The target is 6,7-dimethyl-8-ribityllumazine synthase.

Target sequence: MAIFEGSFTTASNLKVGIVVARFNDLITNKILSGCLDCLKRHGLDTSETSETLDIVWVPGSFELPIAAKTLLKKSNYDVLISLGAVIRGETSHYDVVISEASKGIAQVSYDYDVPIIFGVLTTDSMQQALERAGIKNNLGWNYALQAIEMGSLIKNLN

Starting minibinder sequence: SPYAGYSEEEAQQAALQVVFEAAAEYEEYKARGRPEDREFLRALSELVSDMAEDLGAAAETGNAEEVLAEGAEELERIRREHRRRNQ

Structure prediction before any mutation:
């Protein structure tokens, strides 16, 4: 019996791409900072000169799949992180945006054999979003942990 | 401190209200799309981010009154500076 797991001590060996939605940027900026803090504390170079981390901004969560796809066409990433925030009542297409973003990200991940963390925060209010993006916790940290685990796992299996 | 005598829970709740006020003001001014509001928006965004982090830490350290006092004062400073720049 072989057991395969990701490693949290080898994040410095990973090339990470982050695609992040500008819509609700008060929230997505904080989620991104949580991701970057986690990556940095696990040894990834998060400086402006990093060659192992790229960040792409898009208008909204609907654009996350095409940005992820374009990134994967350009370079070899071990893992991507997709970040967004969608708050019920801010758009008449709330359910459609979430559904298309999640389906699109999953499809891109399968098409390119690269894990993509789905870090799109979905809440009923701005207050709830703020609580999950810094006040009570920062889900960006958890998304980065998942990225380190999945990126290292898939890399080790290849 | 105008918040002397607040329980930890009262201070947490009041600090949350300061964060929500700053966030709401941010969204209001962002929707206007005026270039002269750029520094105001940057300052509000920083305050929301800083207070959210500090409130998360305060859950473990019990210093929510300090977060509230500093945050409320900073929000008023940001508002005064914005009014001064726009006369």
């Amino acid at each position: 019996m072989a057991i395969f797991e990701g490693s949290f001590t080898t994040a410095s060996n990973l090339k990470v791409g982050i695609v992040v939605a500008r819509f609700n940027d008060l929230i997505t900026n904080k989620i991104l900072s949580g991701c970057l803090d986690c990556l940095k504390r696990h040894g990834l170079d998060t400086s402006e000169t990093s060659e192992t981390l790229d960040i792409v901004w898009v208008p909204g969560s609907f654009e996350l799949p095409i940005a992820a796809k374009t990134l994967l066409k350009k370079s070899n990433y071990d893992v991507l992180i997709s970040l967004g925030a969608v708050i019920r009542g801010e758009t008449s297409h709330y359910d459609v945006v979430i559904s298309e973003a999640s389906k699109g990200i999953a499809q891109v991940s399968y098409d390119y054999d690269v894990p993509i963390i789905f870090g799109v925060l979905t809440t009923d209010s701005m207050q709830q979003a703020l609580e999950r993006a810094g006040i009570k916790n920062n889900l960006g940290w958890n998304y980065a942990l998942q990225a380190i685990e999945m990126g290292s796992l898939i890399k080790n299996l290849n | 401190s105008p918040y002397a005598g607040y329980s930890e829970e009262e201070a947490q709740q009041a600090a949350l209200q300061v964060v929500f006020e700053a966030a709401a003001e941010y969204e209001e001014y962002k929707a206007r799309g005026r270039p002269e509001d750029r520094e105001f928006l940057r300052a509000l965004s920083e305050l929301v981010s800083d207070m959210a982090e500090d409130l998360g830490a305060a859950a473990e350290t019990g210093n929510a009154e300090e977060v509230l006092a500093e945050g409320a004062e900073e929000l008023e400073r940001i508002r005064r500076e914005h009014r001064r720049r726009n006369q």

All structures and outcomes described here are computed predictions, and no binding has been measured.

The first round makes the swap G56→I in helix 2 of the binder, and the variant underperforms the starting design in silico. The backbone of G56 forms a hydrogen bond with the backbone of I135, in a loop of the target. With isoleucine, the binder cannot be placed reliably, so its new contacts are unknown. A branched side chain may obstruct the close approach that glycine allows. The starting design remains the incumbent, the best design so far and the parent of the next variant.

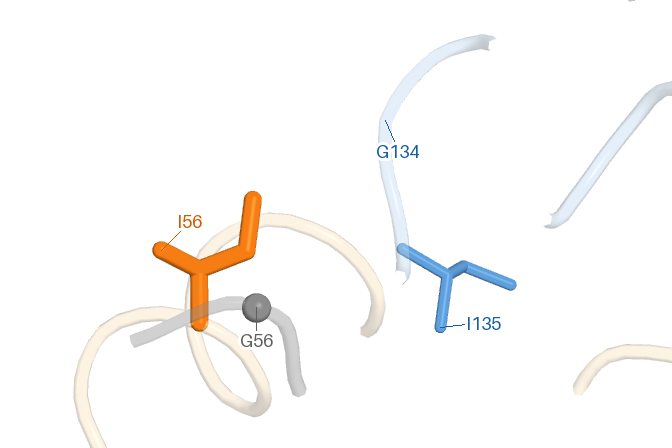
G56→I beside target G134 and I135, with the old residue in gray, the new one in orange and target residues in blue. Each close-up shows one of several predicted models, with close polar atoms joined by dashes; the text follows the consensus of the predictions, so the two can differ.

With V48→K, also in helix 2, predicted affinity decreases sharply. V48 rests against target L26, pairing one hydrocarbon side chain with another, whereas the lysine variant yields no trustworthy model of the complex. The likely cost is that of bringing a long, charged side chain onto a nonpolar surface. Valine stays.

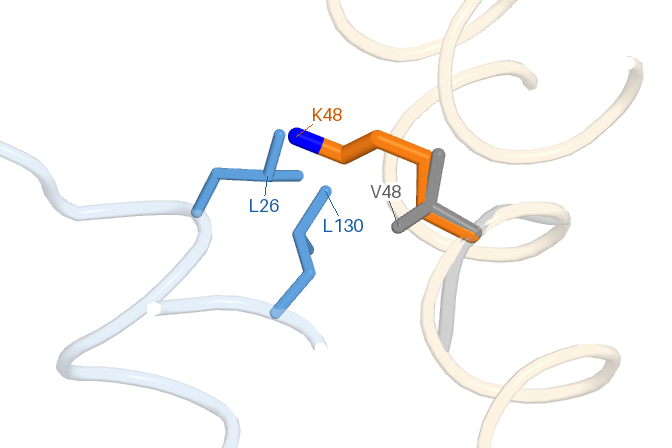
V48→K near target L26 and L130, with the variant laid onto the earlier design's pose.

A turn further along helix 2, A52→V is predicted to boost binding. Alanine lies against target G134 and I135, and valine keeps these contacts while also reaching target K30. Nearby, binder L55 comes to rest on I135, although the backbone hydrogen bond from binder G56 is lost. The added methyl groups seem to fill the space beside the loop well enough to outweigh that loss. This variant becomes the incumbent.

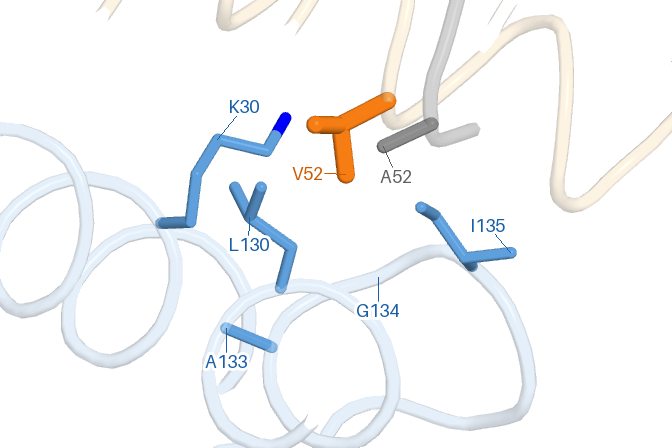
A52→V among target K30, L130, A133, G134 and I135.

In helix 1, Y26→K underperforms the incumbent in silico by a wide margin. The binder's tyrosine makes a hydrogen bond to target D25 and lies against both D25 and its neighbor L26. Lysine could in principle pair with the aspartate, but no dependable binding arrangement emerges. A flexible, charged chain is probably a poor substitute for a ring that offers both a broad surface and a polar group. Y26 is retained.

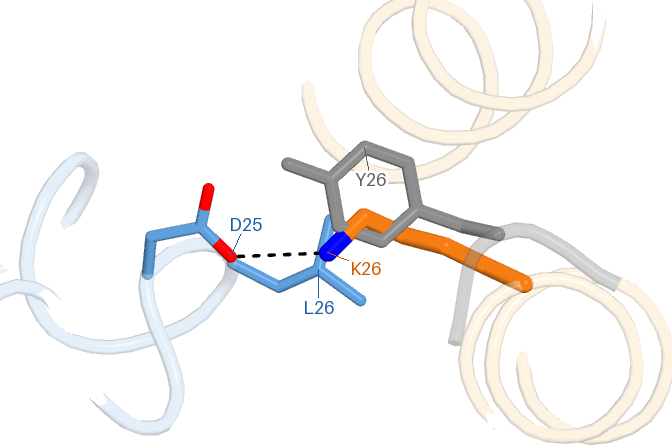
Binder Y26→K next to target D25 and L26.

The next round tests S45→F in helix 2, and predicted affinity increases. Serine only grazes target L26, while phenylalanine extends across target D25, L26 and N29. The larger side chain appears to close a gap between the binder and this target helix, covering surface that serine leaves exposed. F45 joins V52 in the incumbent.

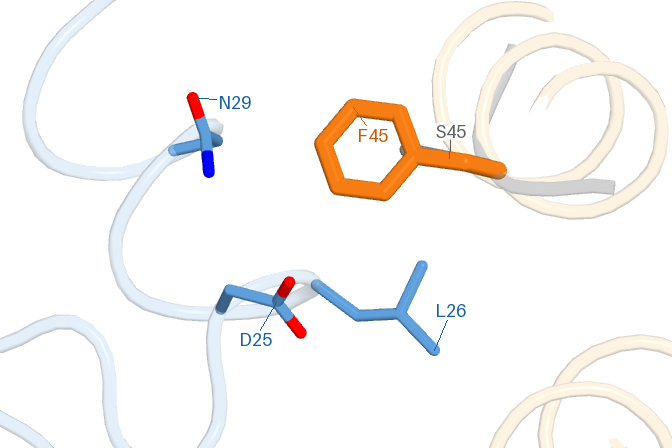
S45→F with target D25, L26 and N29.

The helix 1 swap F20→L outperforms the incumbent in silico by a large margin. Phenylalanine contacts target Q127 and L130. Leucine keeps Q127 but meets M126 in place of L130. Both side chains are hydrophobic, so the difference may be one of shape, with leucine fitting this helical surface better than a flat ring does. The contacts alone do not explain why the gain is so large. L20 is carried forward with F45 and V52.

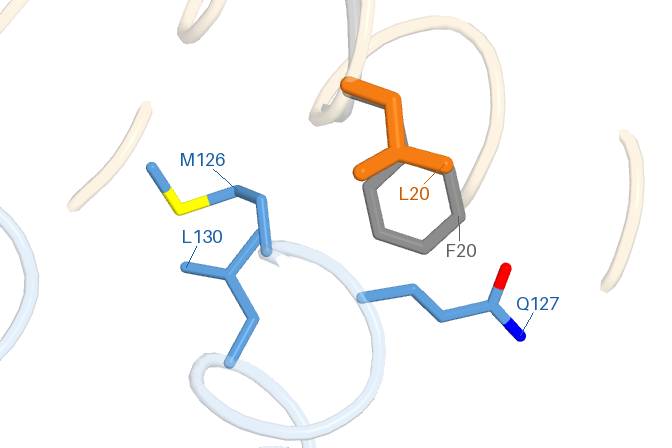
F20→L beside target M126, Q127 and L130.

Back in helix 2, V52→N is predicted to diminish binding greatly. In the incumbent, valine sits against target G134 and I135. Asparagine gives up those loop contacts, lying instead against target L130 and forming a hydrogen bond to its backbone. A polar amide must shed water to enter an interface, and the new bond apparently cannot repay both that cost and the lost packing. The swap is dropped.

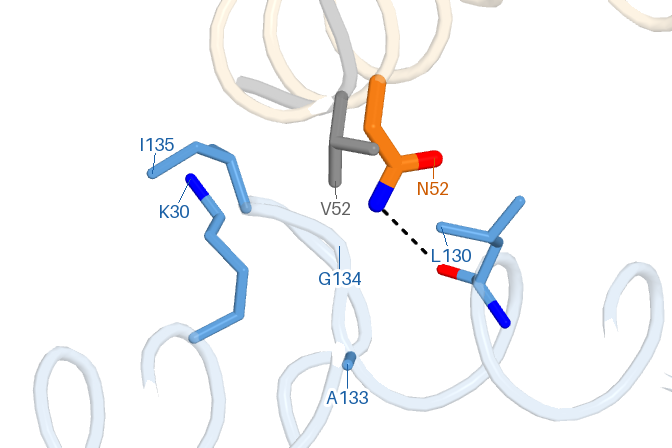
V52→N with target K30, L130, A133, G134 and I135.

When L20→G removes a side chain from helix 1, predicted affinity decreases. Leucine's contacts with target M126 and Q127 give way to a faint brush with M126 and L130. Binder A23 now meets M126, but binder E27 comes near the similarly charged target E90, and binder E53 loses its salt bridge to target K30. Lost hydrophobic packing is a plausible cause, perhaps compounded by glycine's tendency to loosen a helix. The incumbent keeps L20.

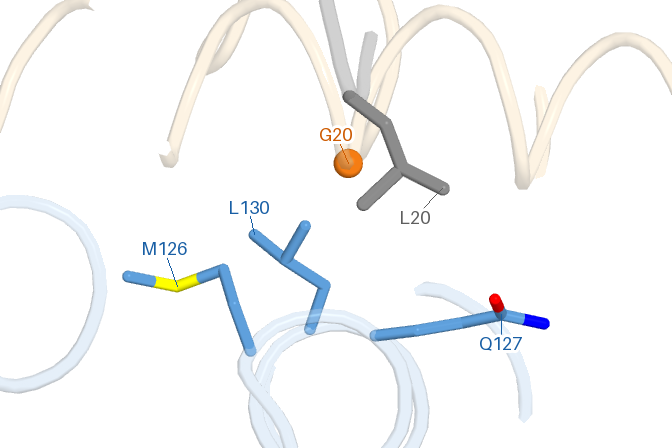
L20→G near target M126, Q127 and L130.

The helix 2 variant V52→L strongly underperforms in silico. Leucine retains valine's contact with target I135, loses G134, and reaches target K30 and L130. Binder L20 also picks up L130. Added contacts therefore need not mean a better fit. Taken with alanine and asparagine, this result suggests a space that suits a compact nonpolar group, which valine fills and the longer leucine overruns. V52 remains.

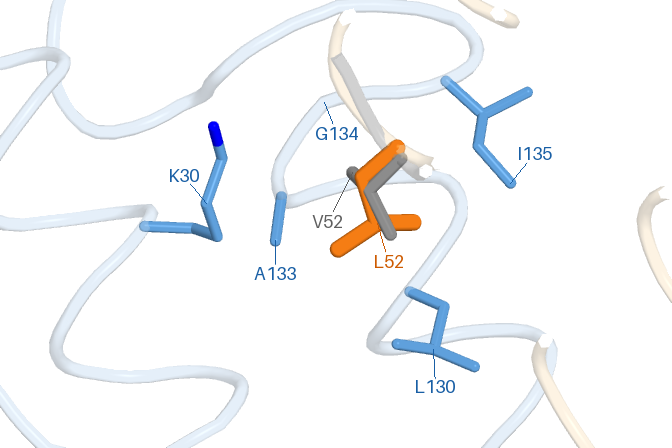
V52→L among target K30, L130, A133, G134 and I135.

F45→Q, in helix 2, leaves predicted affinity about the same. Glutamine still lies against target L26, but lacks the ring's contacts with D25 and N29. This suggests that the earlier gain over serine comes mainly from reaching L26 and does not require an aromatic ring. With no advantage to the swap, F45 stays in the incumbent.

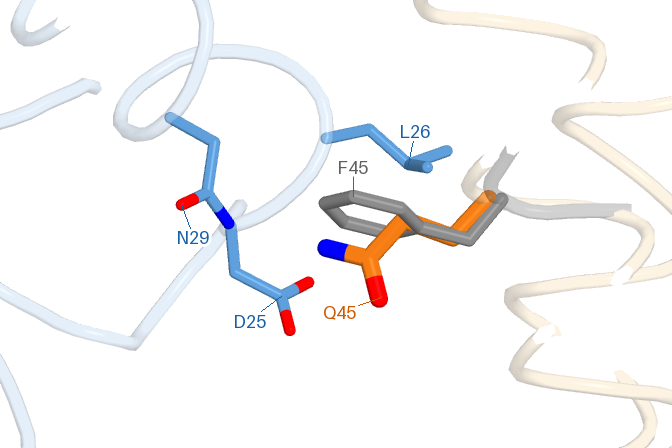
F45→Q beside target D25, L26 and N29.

On the same helix, V48→F is predicted to diminish binding. The ring keeps valine's contact with target L26 and adds L130, but the interface suffers elsewhere. Binder L20 parts from target Q127, binder F45 parts from target D25, and the salt bridge between binder E53 and target K30 breaks. Losses spread so widely suggest that the bulky ring shifts the way the binder sits. Valine is kept.

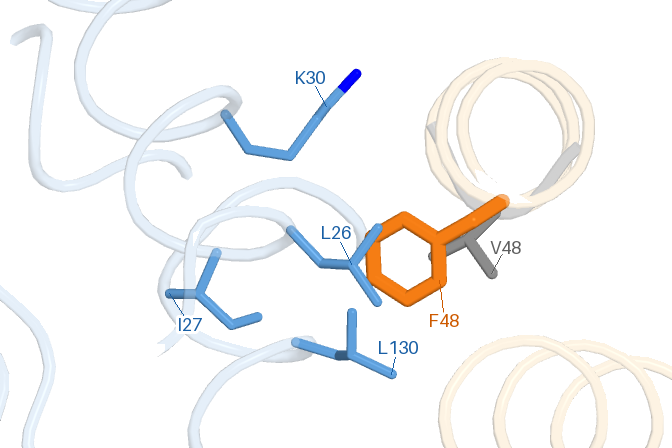
V48→F with target L26, I27, K30 and L130.

The swap V19→L in helix 1 performs on a par with the incumbent in silico. Valine only skims target L130, and the longer leucine makes fuller contact, while binder E53 loses its salt bridge to target K30. The changes may offset each other, or neither may matter much. The swap is not carried forward.

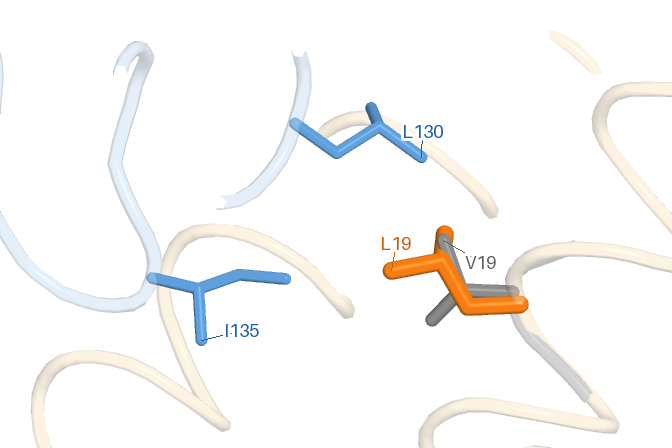
V19→L near target L130 and I135.

With L55→M in helix 2, predicted affinity is essentially unchanged. Leucine and methionine both lean on target I135. They are nonpolar and similar in size, and this position seems to accept either a branched or an unbranched chain. The incumbent retains L55.

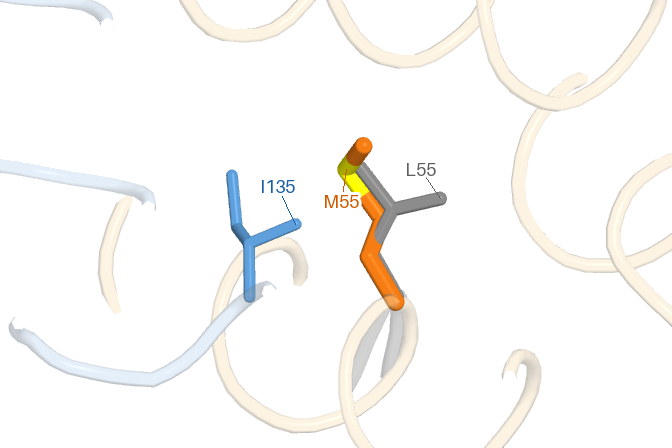
L55→M beside target I135.

Another round at helix 2, F45→K, is predicted to have little effect on binding. Where phenylalanine covers target D25, L26 and N29, lysine lies along L26 and forms a salt bridge with D25. Its hydrocarbon stem probably stands in for the ring, while the charge pair brings no evident net gain. The residue that fares so poorly at binder position 48 is thus tolerated just a turn away. F45 is kept.

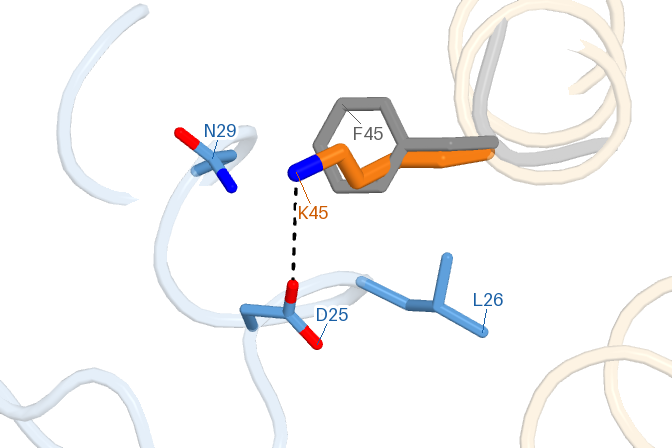
F45→K with target D25, L26 and N29.

At the same position, F45→R roughly matches the incumbent in silico. Of phenylalanine's contacts, arginine preserves only the one with target L26, and it forms no salt bridge with D25. Phenylalanine, glutamine, lysine and arginine differ widely in chemistry, yet all reach L26, which strengthens the inference that length matters most here. The incumbent is unchanged.

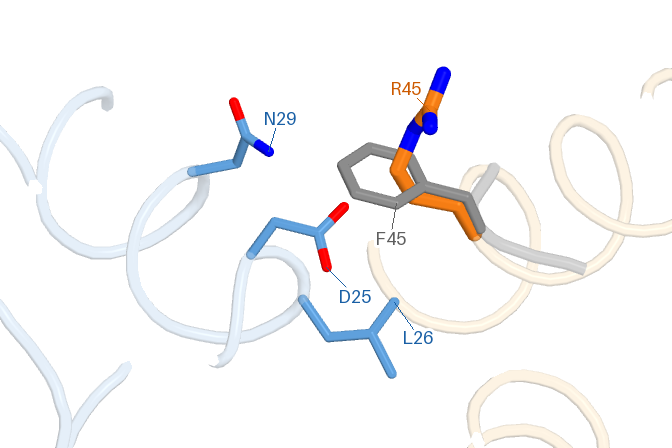
F45→R next to target D25, L26 and N29.

Predicted affinity holds about steady with S49→Q in helix 2. Serine forms hydrogen bonds to target K30 through both its side chain and its backbone. Glutamine instead rests against that lysine and bonds to the backbone of target L26. One set of interactions appears to be worth about as much as the other, and S49 stays.

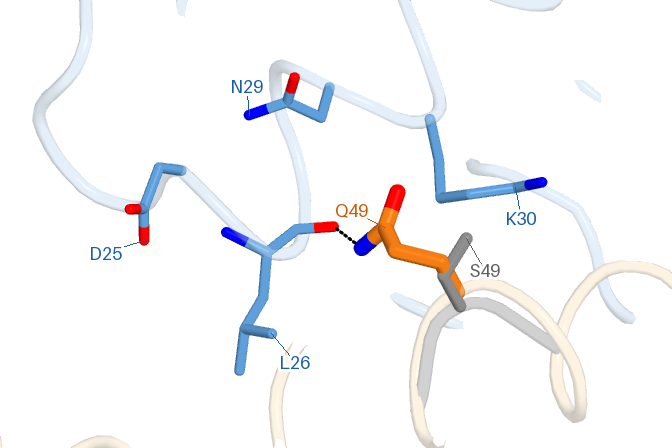
S49→Q among target D25, L26, N29 and K30.

The swap S49→A is predicted neither to boost nor to diminish binding appreciably. Alanine lacks the hydroxyl that serine offers to target K30, but the backbone hydrogen bond persists. The hydroxyl therefore seems dispensable, though alanine's preference for helices could mask a small loss. Serine is retained.

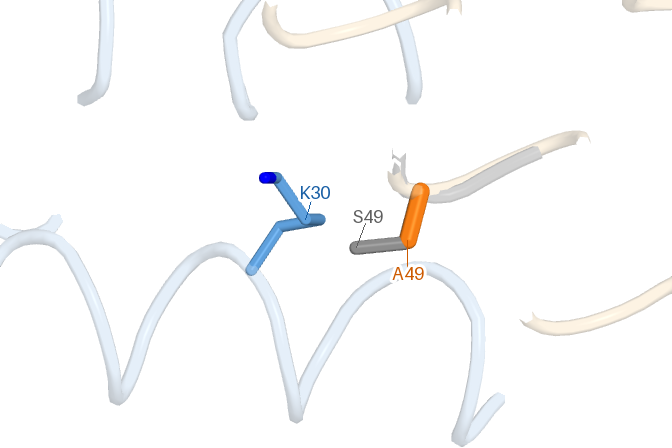
S49→A beside target K30.

The best design overall is the incumbent carrying F20→L/S45→F/A52→V. It far outperforms the starting design in silico, and its interface is predicted with confidence.

Final sequence: SPYAGYSEEEAQQAALQVVLEAAAEYEEYKARGRPEDREFLRALFELVSDMVEDLGAAAETGNAEEVLAEGAEELERIRREHRRRNQ

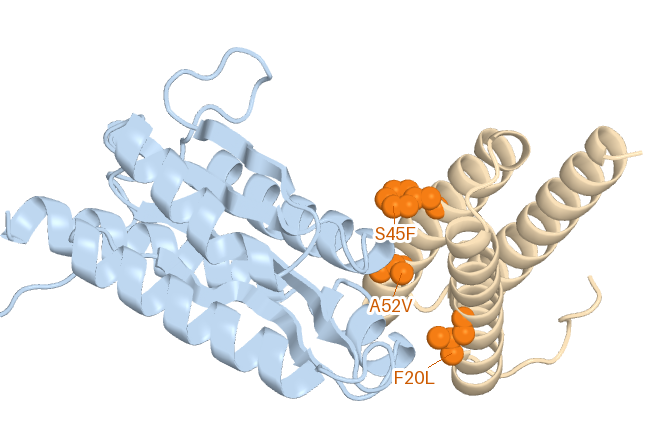
The final complex, with the target in pale blue, the binder in pale orange and the side chains that differ from the start as orange spheres.

Against this target, the predictions favor nonpolar side chains of closely matched size. Binder position 20 does best with leucine against target M126 and Q127, ahead of phenylalanine or glycine. Position 52 does best with valine against the target loop at G134 and I135, and position 48 with valine against target L26. Around target D25 and L26, the predictions favor keeping the binder's Y26 and giving position 45 a side chain long enough to reach L26, whether aromatic, polar or positively charged.

There is more freedom at binder positions 19 and 55, where the similar hydrophobic residues tried are interchangeable, and at 49, which accepts serine, glutamine or alanine. Salt bridges from binder K30 to target D25 and from binder E53 to target K30 are present in the final model, but no swap tests them directly. The changes to avoid, as modelled, are lysine at binder positions 26 or 48, extra bulk such as phenylalanine at 48, leucine at 52 or isoleucine in place of G56, and a polar asparagine at 52, even though it adds a hydrogen bond.